# Editing a nanobody against bacterial arsenate reductase

Target, bacterial arsenate reductase: MTITFYCYPKCGTCRKAKNWFDTNGVGFVEHHIVEDTPSKALVKELIERSELDIKKFFNTSGQKYRELNLKDKLNDMTFDEKLDVLTSDGMLMKRPLTFDENHVTVGFKEAQFEQTWK

Starting nanobody: QVQLVETGGGLVQPGGSLRLSCTASGFTVNDYVMNWVRQAPGKGLEWLSLILPRVDVTSYADSVKGRFTISRDNAKNTLYLQMNSLQPDDTAVYFCARSKTNKLTGSLERLDHWGQGTQVTVSS

The predicted pose of the binder on its target:
């Protein structure tokens, strides 16, 4: 079972999640969420598997989100349109994005990682 | 047959404004990522701006951010570039172009159809 971990090196939340993996001896494969942005098809599958609203996958506190005024625009978009915007630039994605064959988490909460990843 | 035709270029004084138009045929502008690109005399191509299909989400090169605005009119199947606060170094041939992909980051290599270009000259 291989855990895939999409992160941004300058992100404090990503560092917390990596420290959790190291401390608990949990292996993972790391990808840079901007330089190696997950595909539209992959992200669609992850959102569906998670049963979360797609807005949970957006980095709503990020500079790119603010620059594009997405807070004012997302509610007027269909799911497919939101997915196109989300995957158009990895800076728009909430990180870390963590998944294996069965589970998906967005962001880092220690209790959630304990329950989901070990 | 896919065609893109730019109009609206001309001579303008520094500080002036122009609006460029790009009328498309053979496809629906609103279904594609549409771009503006320019080529100044003796220079390479510079990507300027794009707009995503069906949504009002746009991106700009730093050189034009705040001065240029991309938009479209779906009823006329036409792309626009509003250019304000023009300076002599904005002198170029301006092209509209269609993207093969939906990435928000501009890339000249992803552009599969181009217009013929329209000349913009900013001079006293």
């Amino acid at each position: 079972m291989t855990i895939t971990f999409y992160c941004y090196p300058k992100c404090g939340t990503c560092r917390k999640a990596k420290n959790w993996f190291d401390t608990n001896g949990v292996g993972f494969v790391e990808h840079h969420i901007v330089e190696d942005t997950p595909s539209k098809a992959l992200v669609k599958e992850l959102i569906e598997r998670s049963e979360l609203d797609i807005k949970k996958f957006f980095n709503t506190s990020g500079q790119k989100y603010r620059e594009l005024n997405l807070k004012d625009k997302l509610n007027d978009m269909t799911f497919d349109e939101k997915l196109d915007v989300l995957t158009s630039d990895g800076m728009l994605m909430k990180r870390p994005l963590t998944f294996d064959e069965n589970h998906v988490t967005v962001g880092f909460k220690e209790a959630q990682f304990e329950q989901t990843w070990k | 047959q896919v065609q893109l035709v730019e109009t609206g270029g001309g001579l303008v004084q520094p500080g002036g404004s122009l609006r460029l138009s790009c009328t498309a045929s053979g496809f629906t502008v609103n279904d594609y990522v549409m771009n503006w690109v320019r080529q100044a005399p003796g220079k390479g191509l510079e990507w300027l701006s794009l707009i995503l299909p069906r949504v009002d989400v746009t991106s700009y090169a730093d050189s034009v951010k705040g001065r240029f605005t991309i938009s479209r009119d779906n009823a006329k199947n036409t792309l626009y570039l509003q250019m304000n606060s023009l300076q002599p170094d904005d002198t170029a041939v301006y092209f509209c172009a269609r993207s093969k992909t939906n990435k928000l980051t501009g890339s000249l290599e992803r552009l599969d159809h181009w217009g013929q270009g329209t000349q913009v000259t900013v001079s006293s």

The site on the target was mostly helical, with hydrophobic residues (L68, L70, M77, V85) alongside acidic ones (E81, D84, D89). Numbering here runs sequentially along each chain, not by an antibody scheme.

In the nanobody's CDR2 loop, R54 formed salt bridges with target D80, E81 and D84, and V55 lay against target M77 and E81. D56 made a backbone hydrogen bond to target K73, and V57 rested on target L68. In CDR3, K103 hydrogen-bonded to the backbone of target T87, while L104 shared a backbone-to-backbone hydrogen bond with target S88.

All structures and outcomes came from computation, and none was measured experimentally. Each mutant was made from and compared with the current lead, the best design so far.

## D56M/L104F

D56M/L104F was a poorer predicted binder than the starting design. The original residues had made backbone hydrogen bonds to target K73 and S88. Such bonds can survive a side-chain swap, but the mutant could not be placed reliably, so their fate was unknown.

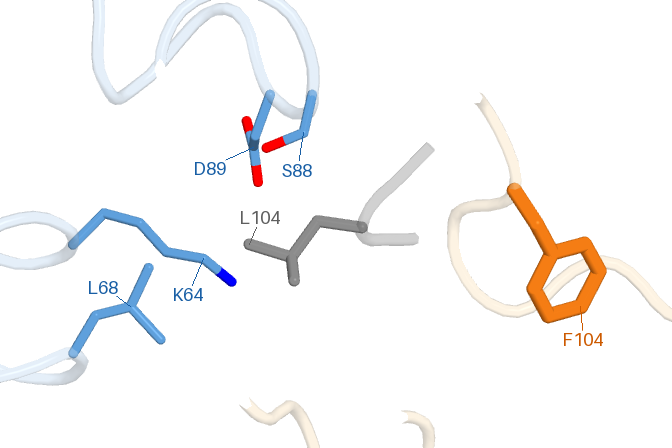
L104F overlaid on the earlier pose near target K64, L68, S88 and D89, with the old side chain gray, the new one orange and target residues blue. Dashes in these pictures mark polar contacts in a single prediction; the discussion ignores those that don't recur across predictions.

## N102I/L104I

The N102I/L104I pair was predicted to weaken binding. N102 had only grazed target D84 and S88, while L104 had sat against target S88 and D89. No dependable pose emerged. Isoleucine branches close to the backbone and may have suited this loop less well at either position.

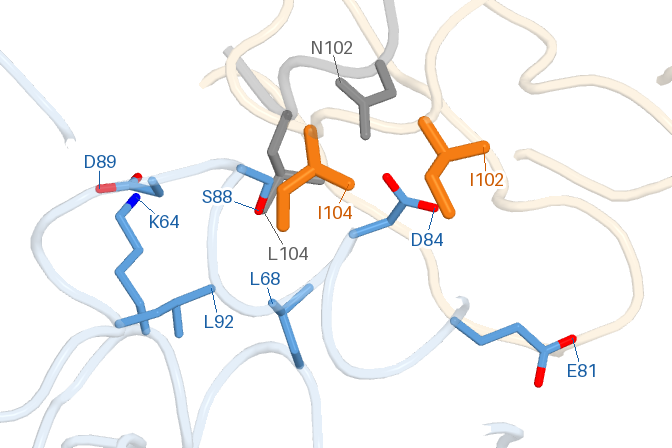
N102I and L104I with nearby target residues, including L68, D84, S88 and D89.

## R54Y/K103N

By the model, R54Y/K103N was less likely to bind. It removed the arginine that had paired with target D80, E81 and D84, and the lysine that had reached target T87. Losing positive charge beside an acidic surface was a plausible cause, although the new contacts were uncertain.

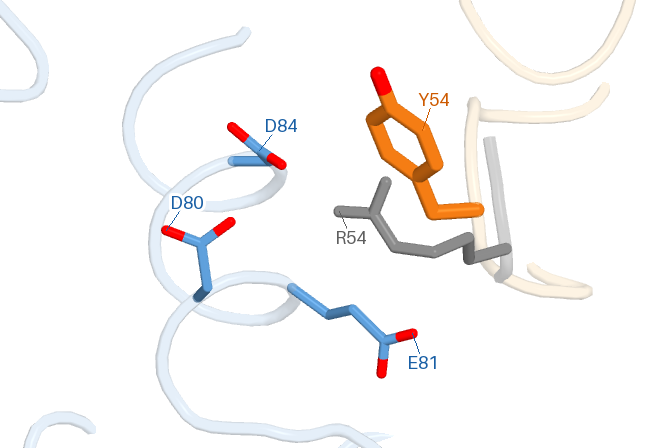
R54Y beside target D80, E81 and D84.

## P53G/N102G

P53G/N102G was computed to be unfavorable. P53 had made no lasting target contact and N102 only marginal ones, so lost contacts explained little. The mutant's placement was unclear, and the glycines may have made the loops too flexible.

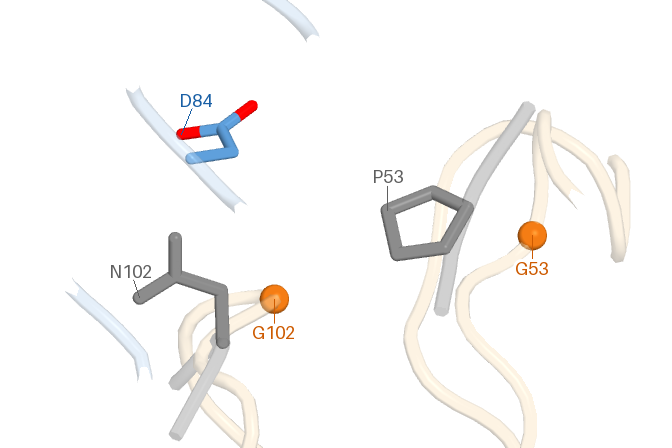
P53G and N102G superimposed on the earlier pose near target D84.

## V57L/K103Y

Predicted affinity was lower for V57L/K103Y. V57 had touched target L68, and K103 had bonded to the backbone of target T87, a contact that a rigid tyrosine might struggle to reproduce. Without a trustworthy pose or separate edits, neither change could be singled out.

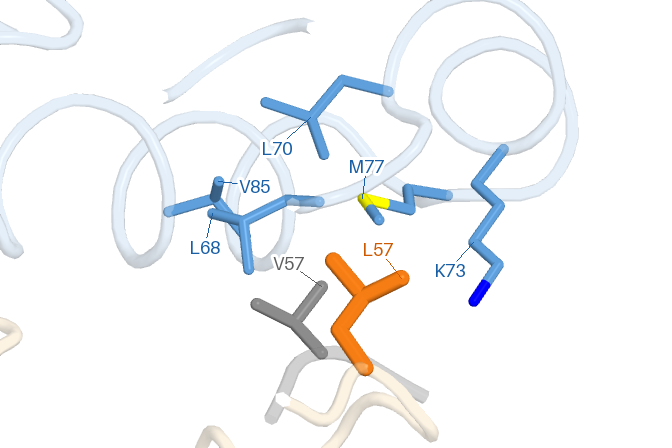
V57L among target L68, L70, K73, M77 and V85.

## D56G/T105L

D56G/T105L gave a poorer predicted binder, leaving the starting design as the current lead. T105 had no consistent target partner, whereas D56 had bonded to target K73. Glycine may have loosened that stretch of CDR2, but the modelled complex was too uncertain to tell.

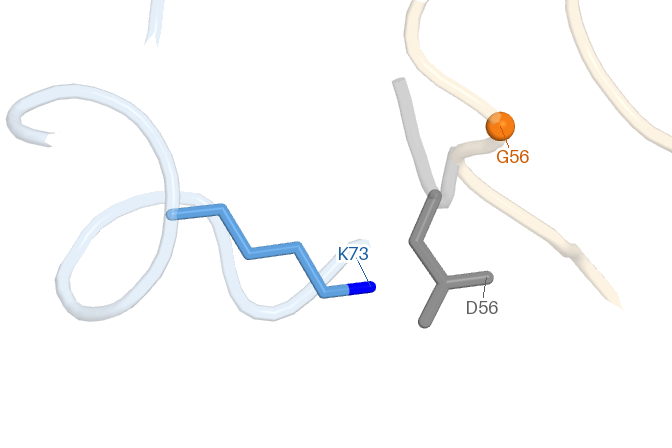
D56G next to target K73.

## V33A/V57I

V33A/V57I was predicted to strengthen binding and became the current lead. Where V57 had met only target L68, the larger I57 also reached target K73 and M77. Fuller coverage of this largely hydrophobic patch may have helped. Position 33 in CDR1 had no stable contact before or after, though it could have acted indirectly.

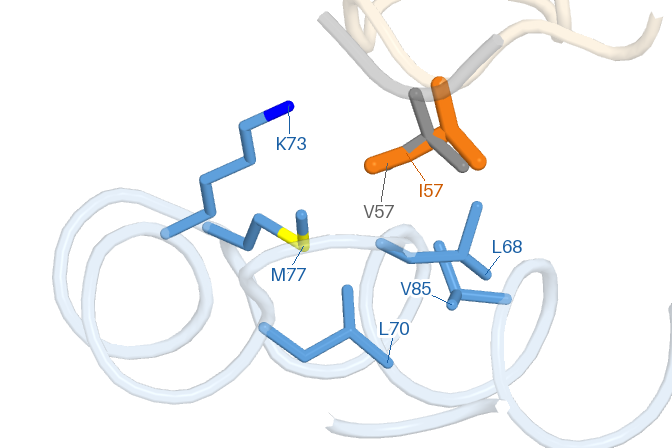
V57I facing target L68, L70, K73, M77 and V85.

## I57F/L104E

I57F/L104E was far less likely to bind, by the model, and its position on the target was unresolved. Phenylalanine may have crowded the space I57 had occupied by target L68, K73 and M77. Glutamate, replacing a leucine that had touched target D89, risked charge repulsion.

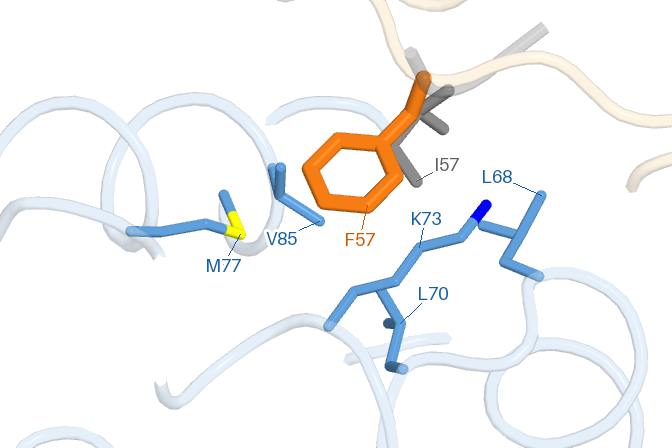
I57F near target L68, L70, K73, M77 and V85.

## V29F/P53K

Predicted affinity rose with V29F/P53K, and both edits were carried forward. Unlike the proline, K53 lay against target D84 and formed a salt bridge with it, though it also approached the like charge of target K40. The new ion pair was a plausible source of the gain. Position 29 made no persistent contact in either form, but its contribution was not isolated.

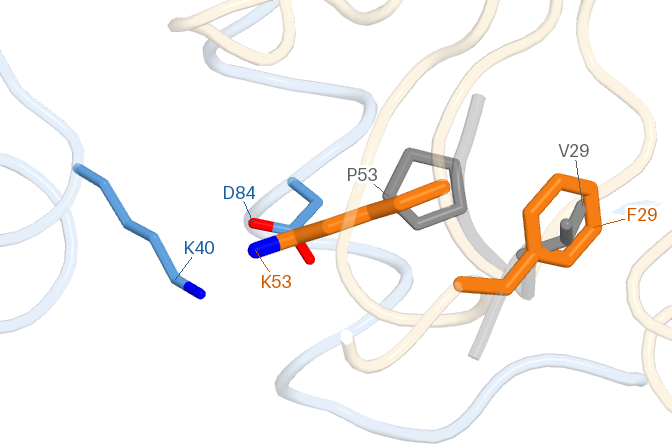
V29F and P53K, shown with target K40 and D84.

## I57V/T101D

I57V/T101D was a better predicted binder and took over as the current lead. I57 had by then been touching target L68, L70 and M77, and the restored valine kept only L68. Neither T101 nor D101 engaged the target consistently. The contacts did not explain this gain, which also cautioned against crediting isoleucine for the earlier one.

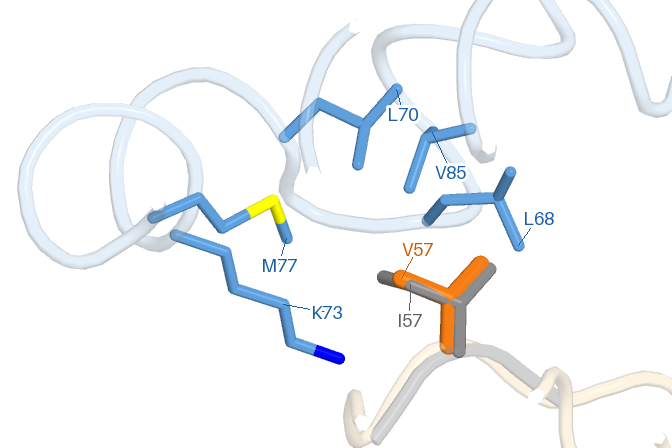
I57V alongside target L68, L70, K73, M77 and V85.

## D56Y/L104I

D56Y/L104I was computed to be strongly unfavorable. Y56 kept the backbone bond to target K73, and I104 kept leucine's contacts with target L68, S88 and D89. Nanobody V57 even gained contact with target L70, and T105 a hydrogen bond to target D89. The contacts therefore left the loss unexplained.

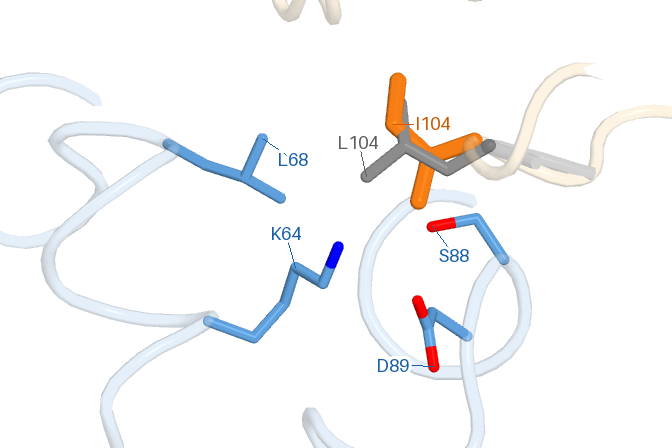
L104I beside target K64, L68, S88 and D89.

## K53Q/K103N

Predicted affinity fell sharply with K53Q/K103N, and no reliable complex was obtained. Neutral glutamine could not reproduce the K53 salt bridge to target D84, and asparagine may have been too short to reach target T87. As with R54Y/K103N, the result suggested that positive charge suited this surface.

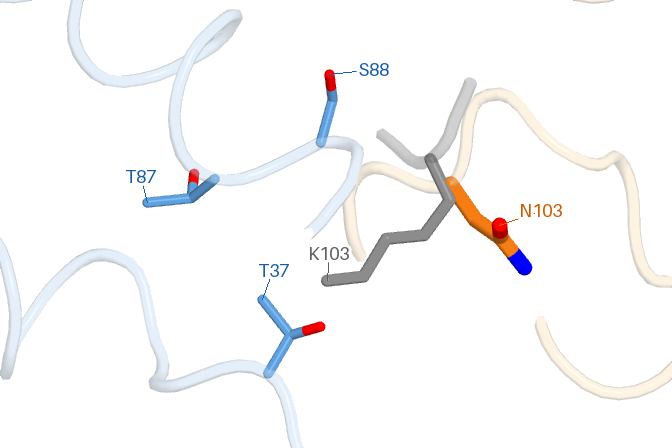
K103N near target T37, T87 and S88.

## L52I/V55Y

L52I/V55Y was a much poorer predicted binder. L52 had nestled against target V85 and S88, and V55 against target M77 and E81. Altered branching or a bulky ring may have spoiled that fit, though the new arrangement could not be established.

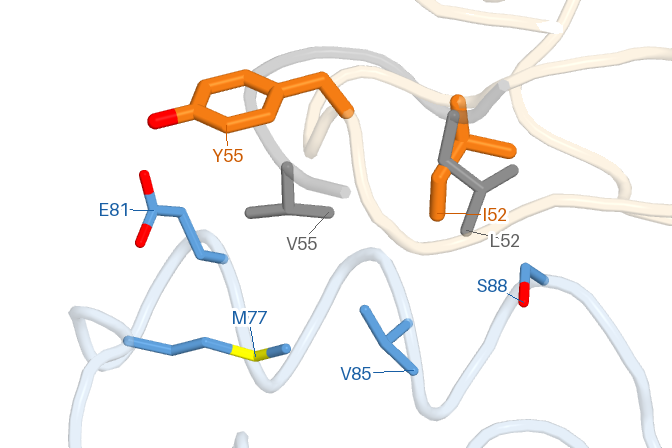
L52I and V55Y with target M77, E81, V85 and S88.

## V57A/T58I

V57A/T58I was predicted to weaken binding greatly. Valine had rested on target L68, but alanine merely brushed it. Position 58 only skimmed the same residue before and after, so the mutant appeared to surrender hydrophobic contact without replacing it.

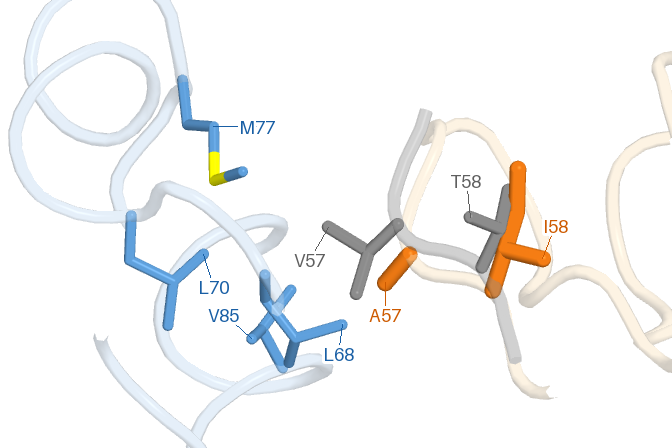
V57A and T58I by target L68, L70, M77 and V85.

## K53G/V57I

By the model, K53G/V57I was much less likely to bind. G53 lost the salt bridge to target D84, while I57 added contact with target M77 and nanobody V55 with target V85. Since isoleucine had been tolerated in earlier leads, losing the lysine seemed the likelier cause, although the edits were not separated.

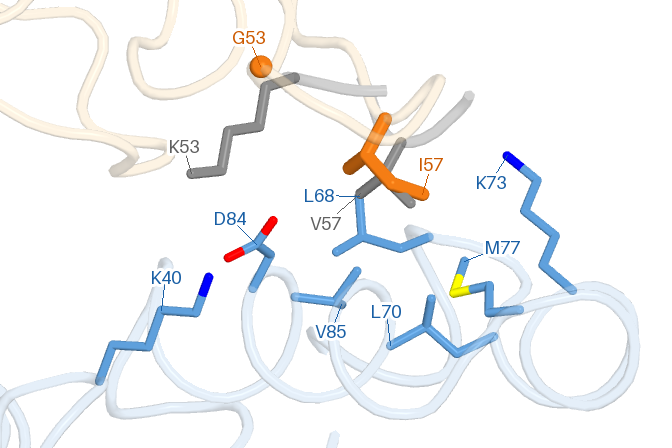
K53G and V57I with target residues including K40, L68, M77 and D84.

## T28P/V57L

T28P/V57L had far lower predicted affinity. L57 left target L68 for target L70, K73 and V85. Meanwhile, nanobody L52 lost target V85, and V55 lost target M77. Leucine may have disturbed the seating of CDR2, though proline at 28, a position without regular target contact, could have altered CDR1.

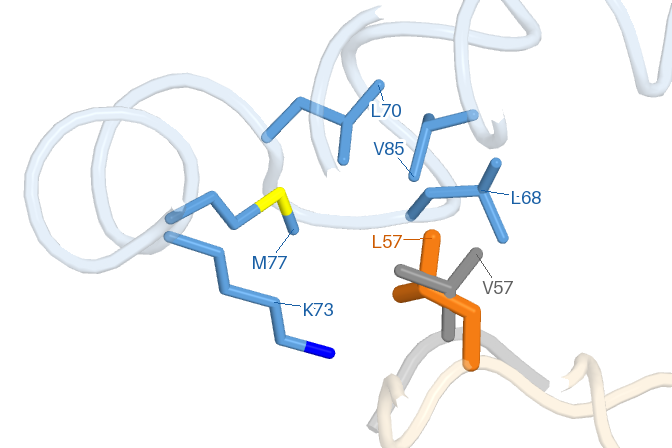
V57L amid target L68, L70, K73, M77 and V85.

## N102D/L104D

N102D/L104D was computed to be highly unfavorable and could not be positioned with confidence. N102 had lain near target D84, and L104 against target L68, S88 and D89. The aspartates probably brought repulsion from the target's acids, as well as removing leucine's hydrophobic surface.

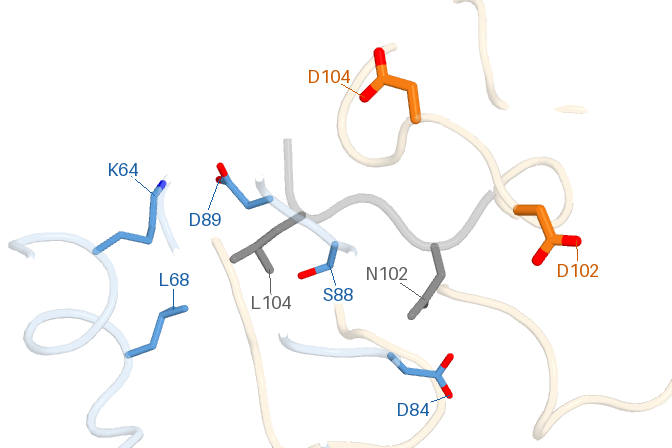
N102D and L104D overlaid on the earlier pose near target K64, L68, D84, S88 and D89.

## The final design and what the predictions favored

The best design came from the I57V/T101D mutant and was a far better predicted binder than the start. It carried V29F/V33A/P53K/T101D, with position 57 back at valine.

Final nanobody: QVQLVETGGGLVQPGGSLRLSCTASGFTFNDYAMNWVRQAPGKGLEWLSLILKRVDVTSYADSVKGRFTISRDNAKNTLYLQMNSLQPDDTAVYFCARSKDNKLTGSLERLDHWGQGTQVTVSS

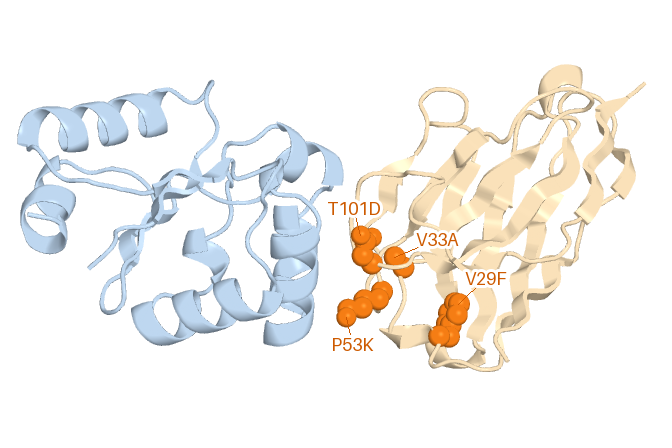
The whole final complex, with the target pale blue, the nanobody pale orange and side chains that differ from the start as orange spheres.

CDR2 and CDR3 carried the confidently modelled interface. Of the retained edits, only P53K contacted the target steadily, and the original R54 salt bridges no longer appeared among the final contacts. Because edits came in pairs, preferences at single positions remained inferences.

The predictions favored modest aliphatic side chains: L52 against target V85 and S88, V55 against target M77 and E81, valine or perhaps isoleucine at 57 against target L68, and L104 against target L68, S88 and D89. They also favored long, positive side chains, with K53 reaching target D84 and K103 the backbone of target T87. D56 and L104 supplied backbone hydrogen bonds to target K73 and S88, although preserving those bonds alone was not enough.

The predictions argued against acidic residues at 104, removal of either lysine, glycines in the contacting loops and aromatic rings at the contact positions. At 57, they disfavored mutants carrying alanine, leucine or phenylalanine, suggesting that this patch rewarded a matching shape more than added bulk.